# Tuning a helical minibinder against a chemotaxis protein

The target was a methyl-accepting chemotaxis protein from Selenomonas, possibly just one domain of it: MTASHTPSQKEHVGEGVKQVNQAGEQFDRIAGVVSELTEKMDAILKSTEGIKADSERMVSSVKAVQKISNAVHSEAENVSAVSEQQAASMQEIAASSQTLAQLAQDLQRIVGGFKL

The starting binder had 94 residues: SDDEEEIEKILEKIKAQAEILIKKLKQALEQSEKNIKSIRRMIKILEEYKEEVDGEEKEAVEENLEILKKLVKKYEKNAELLSEMIDLLKELID

The two are predicted to dock like this:
Amino acid sequence: MTASHTPSQKEHVGEGVKQVNQAGEQFDRIAGVVSELTEKMDAILKSTEGIKADSERMVSSVKAVQKISNAVHSEAENVSAVSEQQAASMQEIAASSQTLAQLAQDLQRIVGGFKL
Amino acid sequence: SDDEEEIEKILEKIKAQAEILIKKLKQALEQSEKNIKSIRRMIKILEEYKEEVDGEEKEAVEENLEILKKLVKKYEKNAELLSEMIDLLKELID
């Protein structure tokens, strides 16, 4: 005769199911955040490429304005330099987001491995 | 159990990675804010100069102002997106 669970054994089983459900909810939250980060990163990268092109056109156009060109040209060069730094930062953010996505996948495998 | 311990370990790594991302995103937000300040300074300079010039020089100033106003909007949008990403990650670790 298979013994029914004692009260202590029933509590452990109920806690295990609850913990799996909570891990599944965390996977969904993390996956949602990663998806939103990806969309926003794509928008920023596209914007940054447009900014780079506009900054280069600005530098060329400012050279035609002789009297103030040094001050505006210096600021345009600063914008270009900071834009390059931001592109590098976005690449680092993309790499870190890939690590976060891998961790979410690891969680999904563990949660998906639970079969009730 | 071993499975529960493994889940907690992964969640700790996810929190650590989210904190790293928040730091990097704050740096990128600062970069956007620096460029917004620089572009607004250029706009101010050119709007004052526009009142002193005519003809082809005034047209060149107006063309530069159009470019700068587009650039500041793009950086303001980037700053908004970066701030939203920071908020999403802060929610994740709380």

The binder's two helices lay along a mostly helical site. Its ends covered a hydrophobic patch around target Ile30, Leu107 and Ile110, its middle crossed polar residues such as target Asp54, Ser83 and Gln86, and its turn approached the target's loop at 65–69.

All structures and binding effects here were computed, so they are plausible estimates rather than measurements. Each mutant was compared with the parent, the best design up to that point. Mutations always refer to the binder and came in groups, so no outcome can be firmly assigned to just one.

## 1. L46K, L81Q, E91P

Predicted affinity was essentially unchanged, and the parent was kept. Lys46 gave up leucine's packing on target Ile68, Gln81 retained target Ile44 but not Lys40, and Pro91 lost a backbone hydrogen bond to target Arg29. These contacts appeared dispensable in this setting.

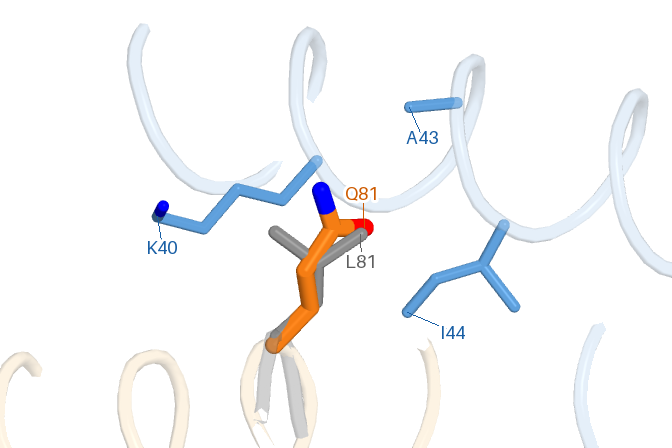
L81Q beside target Lys40, Ala43 and Ile44, with the old side chain gray, the new one orange and target residues blue. In every panel, a dashed line is a polar contact in that particular model; only those that persist from model to model count as bonds in the text.

## 2. D3I, V61I, L92M

This mutant matched the parent in predicted affinity and was set aside. Ile3 still met target Phe114, and Ile61 still met target Val65. At the end of the second helix, flexible Met92 stayed on target Ile30 and Val33 while trading packing on Arg29 for Leu100, apparently an even exchange.

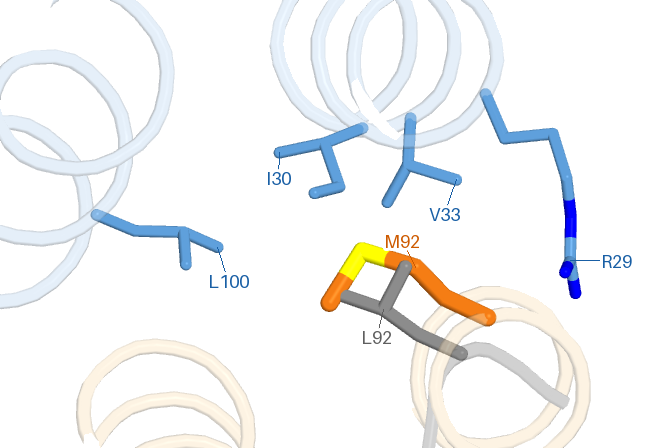
L92M near target Arg29, Ile30, Val33 and Leu100.

## 3. I7F, M42L, Y49E

These mutations were predicted to stabilize the complex, making this the new parent. Early in the first helix, Phe7 kept isoleucine's contacts with target Ala23, Leu107 and Ile110, and exchanged Phe114 for Gln26 and Val111. The broad ring may have filled this hydrophobic patch better. Leu42 remained on target Val72 and Glu75, while Glu49 largely abandoned tyrosine's packing on the target loop.

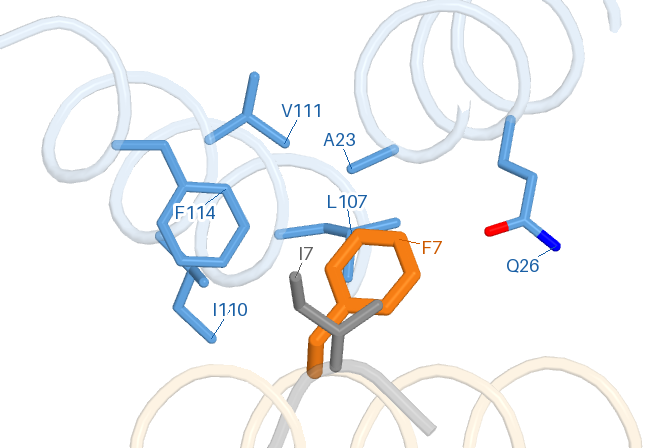
I7F among target Ala23, Gln26, Leu107, Ile110, Val111 and Phe114.

## 4. R41E, L88N, E91A

Predicted affinity fell sharply, so the parent stayed. R41E broke a salt bridge to target Glu75 and put a like charge in its place. Asn88 replaced leucine's packing on target Glu36 and Lys40 with a hydrogen bond to Glu36, probably poor compensation. Ala91 lost the backbone bond to target Arg29, although mutant 1 had tolerated that loss.

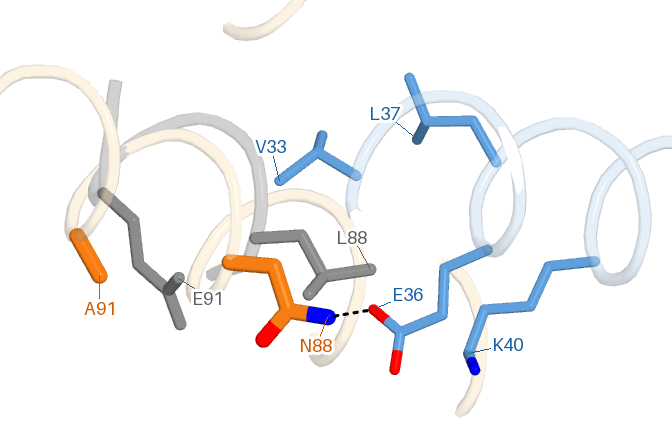
L88N and E91A near target Val33, Glu36, Leu37 and Lys40.

## 5. Q31T, N35Q, E91K

The mutant was predicted to destabilize the complex strongly and was dropped. Midway along the first helix, Gln31 had packed on target Val82 and Gln86 and hydrogen-bonded to Ser89; the shorter threonine scarcely reached the surface. Gln35 bonded to target Asn78 instead of Ser83 and the Val79 backbone. Lys91 preserved the backbone bond to target Arg29, so the disturbed polar center seemed the likelier cause.

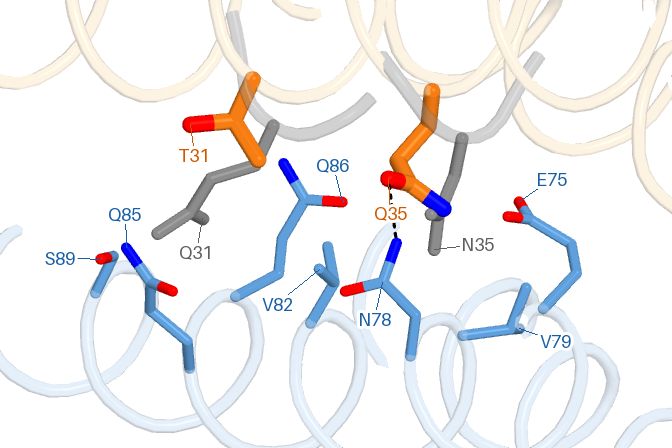
N35Q and Q31T near target Glu75, Val79, Val82, Gln86 and Ser89.

## 6. Q31Y, E57W, L82F

With three new aromatics, predicted affinity was much lower, and the parent was retained. Tyr31 packed on target Val82, Gln85 and Gln86 but lost the Ser89 hydrogen bond. Trp57 lay on the target loop without glutamate's salt bridge to Lys67. Phe82 added target Gln86 to leucine's partners, Ile44 and Met90. Extra bulk apparently could not replace the polar pairings.

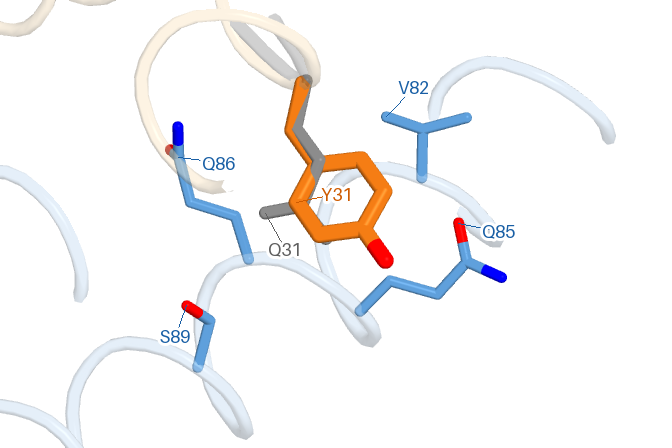
Q31Y beside target Val82, Gln85, Gln86 and Ser89.

## 7. D3I, F7M, L71F

A large destabilization was predicted, and none of these mutations was kept. Met7 lost the ring's contacts with target Gln26 and Val111, consistent with a preference for phenylalanine. In the second helix, Phe71 added target Ser55 to leucine's Ile51 and Asp54, but may have been too bulky. Ile3 stayed on target Phe114, as in the neutral mutant 2.

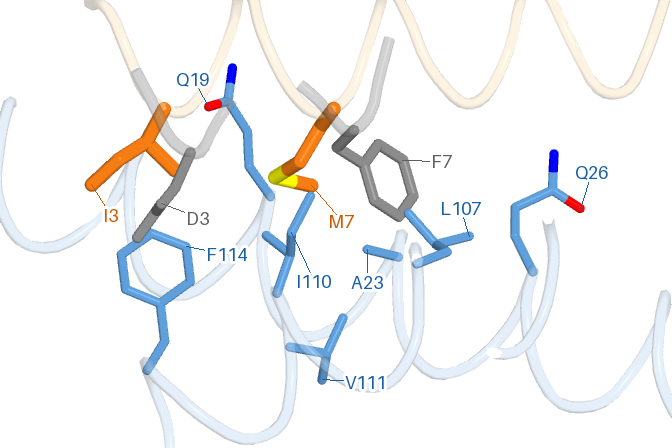
F7M and D3I near target Ala23, Gln26, Val111 and Phe114.

## 8. L81S, E84F, D94R

Predicted affinity dropped far below that of the parent, which remained in place. Phe84 still packed on target Lys40 but could not form glutamate's salt bridge, and Ser81 lost leucine's contact with that lysine. Since Gln81 had been tolerated, the missing charge at 84 was a plausible culprit. At the C-terminus, Arg94 also lost aspartate's salt bridge to target Arg29.

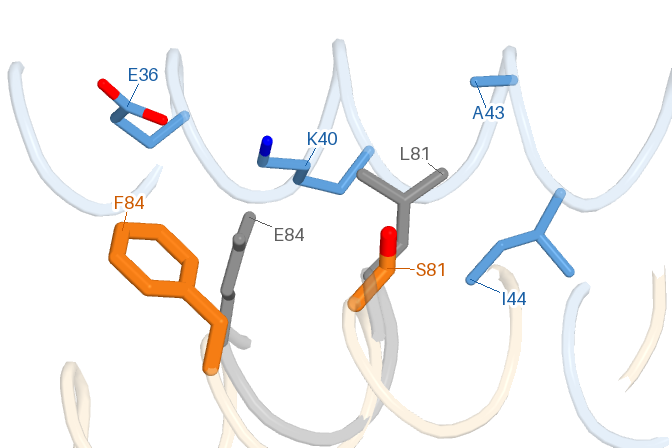
L81S and E84F near target Glu36, Lys40, Ala43 and Ile44.

## 9. K70R, K74R, D94N

Predicted affinity rose, and this mutant became the parent. Lys70 had made no consistent contact, whereas Arg70 formed a salt bridge with target Asp54, despite lying near the like-charged Arg57. A helical turn away, Arg74 kept lysine's contacts with target Asp54 and Ile51 and added Gly50. Arginine's long reach and broad charged tip probably suited this acid. Asn94 gave up the bridge to target Arg29, suggesting it was expendable.

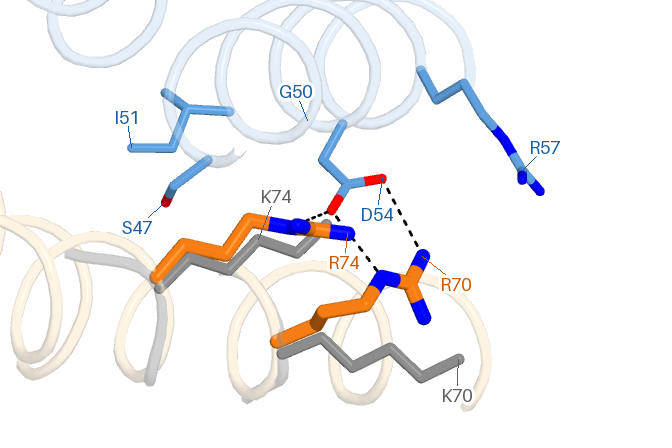
K74R and K70R around target Gly50, Ile51, Asp54 and Arg57.

## 10. N35D, A60K

The pair was predicted to stabilize the complex and was carried forward. Lys60 packed on target Val65, which alanine had only grazed, and binder Glu49 gained a hydrogen bond to target Ser69. Asp35, however, kept target Val82 while losing asparagine's packing and backbone bond at Val79. Hydrogen bonds to target Gln86 disappeared too, so the contacts did not clearly explain the gain.

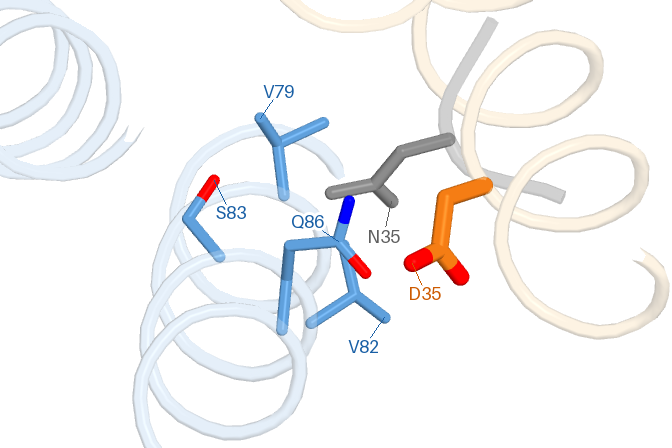
N35D near target Val79, Val82, Ser83 and Gln86.

## 11. I10Y, L42I, L82V

This combination was predicted to destabilize the complex severely and was discarded. Tyr10 lost isoleucine's contact with target Leu107. Ile42 no longer packed on target Val72 or Ala76, and the smaller Val82 hardly reached target Ile44 and Met90. Shape seemed to matter as much as hydrophobicity: branching close to the backbone changes where a side chain can reach.

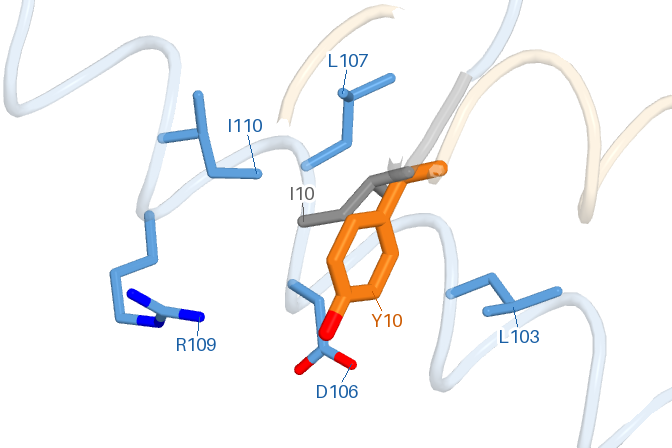
I10Y beside target Leu103, Asp106, Leu107, Arg109 and Ile110.

## 12. I14A, K24L, E57K

Predicted affinity was far lower, leaving the parent unchanged. Ile14 had sat among target Ile30, Leu100 and Leu103; alanine reached only Leu103, probably leaving a cavity. Leu24 packed on target Glu92 but lost lysine's hydrogen bond to Ser96. Lys57 withdrew from target Val65 and Lys67, perhaps through charge repulsion.

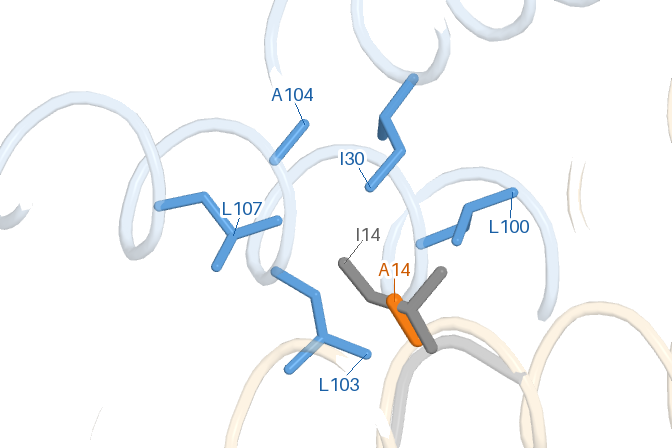
I14A among target Ile30, Leu100, Leu103, Ala104 and Leu107.

## 13. E6S, I39L, L89N

The mutant had lower predicted affinity and was not adopted. Ser6 lost most of glutamate's packing on target Ile110, while Leu39 preserved the contact with target Val79. Asn89 still touched target Leu37, but a polar amide was presumably a poorer partner than leucine. The salt bridge from binder Arg41 to target Glu75 also disappeared.

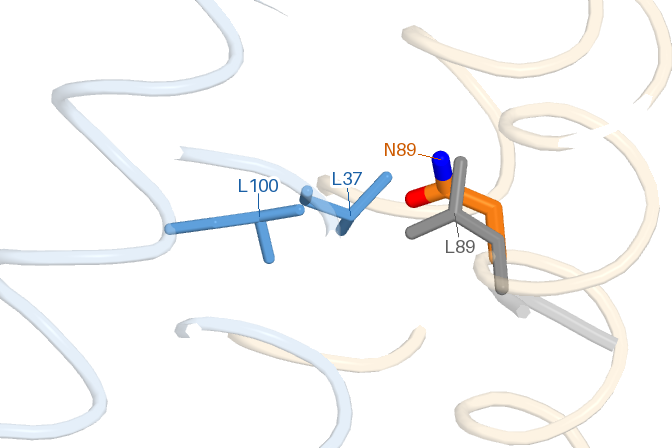
L89N near target Leu37 and Leu100.

## 14. K13E, N78K, L89I

These mutations were predicted to be strongly destabilizing, so the parent stood. In the second helix, Asn78 had packed on target Ile44 and hydrogen-bonded to Ser47 and Thr48. The longer lysine turned to target Gln86 and Met90, and binder Tyr75 lost its bond to target Ser83. This rearrangement was the likeliest cause, since Glu13 and Ile89 kept their respective target partners, Leu103 and Leu37.

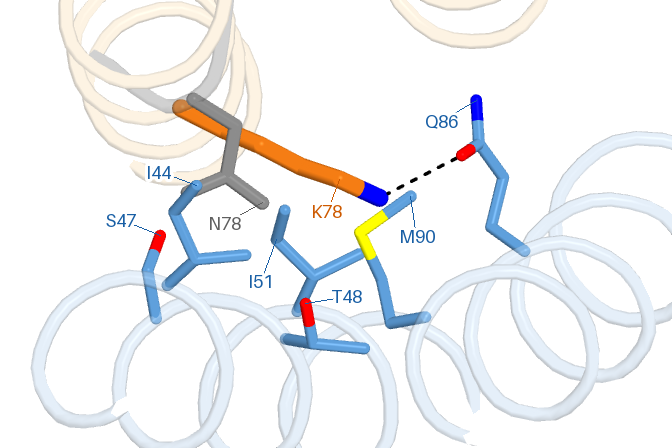
N78K among target Ile44, Ser47, Thr48, Gln86 and Met90.

## 15. L46M, E49R, L88K

Predicted affinity declined, and the mutant was passed over. Met46 added target Ile68 to its contact with Val72, while Arg49 still bonded to target Ser69 but no longer to its backbone. Lys88 gained a salt bridge with target Glu36 and lost leucine's packing on Lys40. As with Asn88, a polar interaction may not have repaid the lost packing.

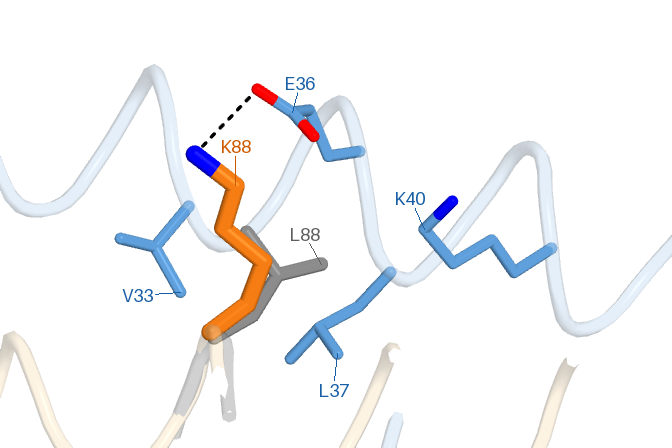
L88K near target Val33, Glu36, Leu37 and Lys40.

## 16. F7P, L68Q, L92W

The predicted complex was much less stable, and the parent was kept. Pro7 touched target Phe114 but lost Leu107 and Val111, and proline may also have distorted the first helix. Polar Gln68 barely met target Met58, where leucine had packed. Trp92 added contacts with target Arg29, evidently without offsetting the losses.

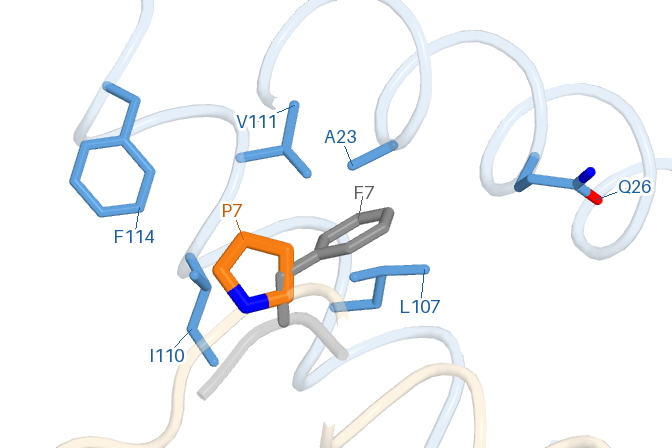
F7P among target Ala23, Leu107, Ile110, Val111 and Phe114.

## 17. D3E, D35Q, N64L

This mutant had higher predicted affinity and replaced the parent. Leu64 traded asparagine's hydrogen bond to target Ser61 for packing across Met58, Ser61 and Val62, a largely nonpolar surface. Gln35 reached target Val79 and hydrogen-bonded to its backbone and to Ser83, which aspartate had not. Glutamine had behaved differently beside Thr31 in mutant 5, suggesting that its fit depended on its neighbors. Glu3 stayed on target Phe114.

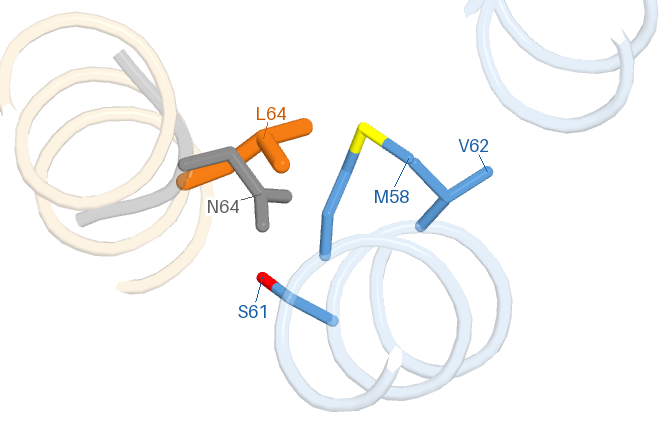
N64L beside target Met58, Ser61 and Val62.

## 18. L11A, Q17V, S32A

Predicted affinity held about level, and the parent stayed. Leu11 had only brushed the target, so alanine had little to lose. Val17 preserved glutamine's packing on target Thr99 and Leu100. Ala32 lost a hydrogen bond to target Gln86, but binder Gln31 gained one to that residue's backbone, possibly compensating.

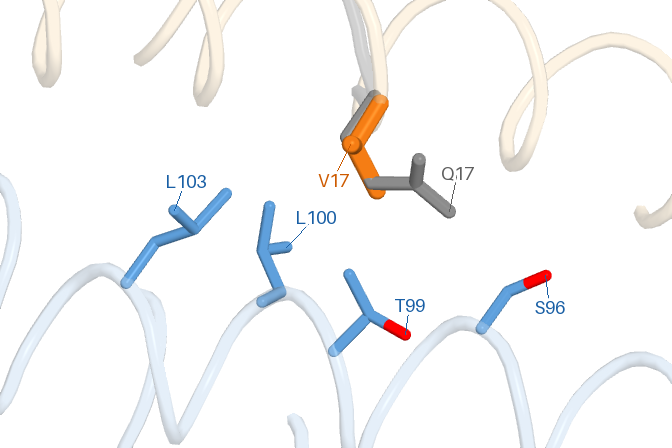
Q17V near target Ser96, Thr99, Leu100 and Leu103.

## 19. K60L, L71N, L88T

A steep fall in affinity was predicted, and the mutations were not retained. Leu60 packed on target Ala64 and Val65 but lost the hydrogen bond to the Ala64 backbone. Asn71 kept target Ile51 but lost Asp54; together with Phe71, this hinted at a need for a medium-sized hydrophobic residue. Thr88 touched target Val33 and bonded to Glu36 but, like the other replacements there, lost Lys40.

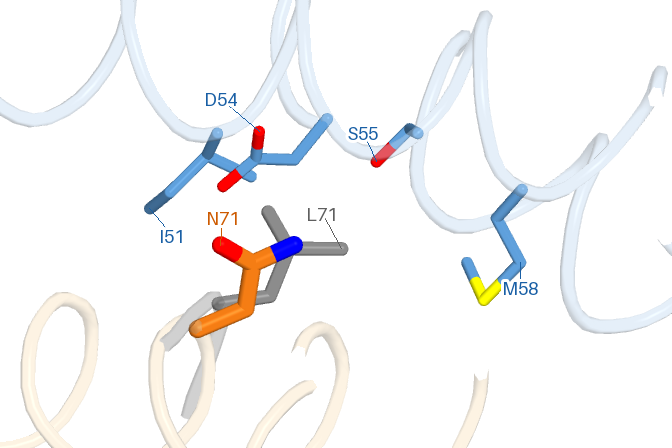
L71N near target Ile51, Asp54, Ser55 and Met58.

## The final design

Mutant 17 was the best overall, with a confidently modelled interface and much higher predicted affinity than the start. It carried D3E, I7F, N35Q, M42L, Y49E, A60K, N64L, K70R, K74R and D94N.

Its sequence was: SDEEEEFEKILEKIKAQAEILIKKLKQALEQSEKQIKSIRRLIKILEEEKEEVDGEEKEKVEELLEILKRLVKRYEKNAELLSEMIDLLKELIN

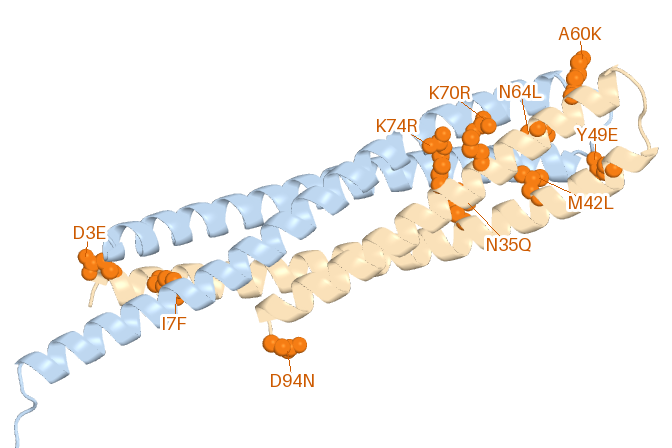
The final complex, with the target pale blue, the binder pale orange and side chains that differ from the start as orange spheres.

## What this target wants from a binder

The predictions favored well-fitted hydrophobic side chains along both helices. Binder Phe7, Ile10 and Ile14 covered the patch around target Ile30, Leu103, Leu107 and Ile110. Leucines at binder positions 42, 64, 71, 82 and 88 lay against target Val72, Met58, Ile51, Met90 and Lys40, respectively.

Among polar residues, they favored binder Gln31 and Gln35 facing target Gln86 and Ser83, and compact Asn78 facing target Ser47 and Thr48. The preferred charges complemented the target: binder Arg70 and Arg74 at its Asp54, Arg41 at its Glu75, and Glu84 at its Lys40. Binder Glu49, Glu57 and Lys60 supplied hydrogen bonds in and beside the target loop.

Binder positions 3, 11, 17 and 32 looked more forgiving. Although grouped mutations left individual effects uncertain, the predictions argued against shrinking the hydrophobic anchors, making them polar, adding aromatics at 10, 31, 71 or 82, putting proline at 7, or reversing the charge at 41 or 57.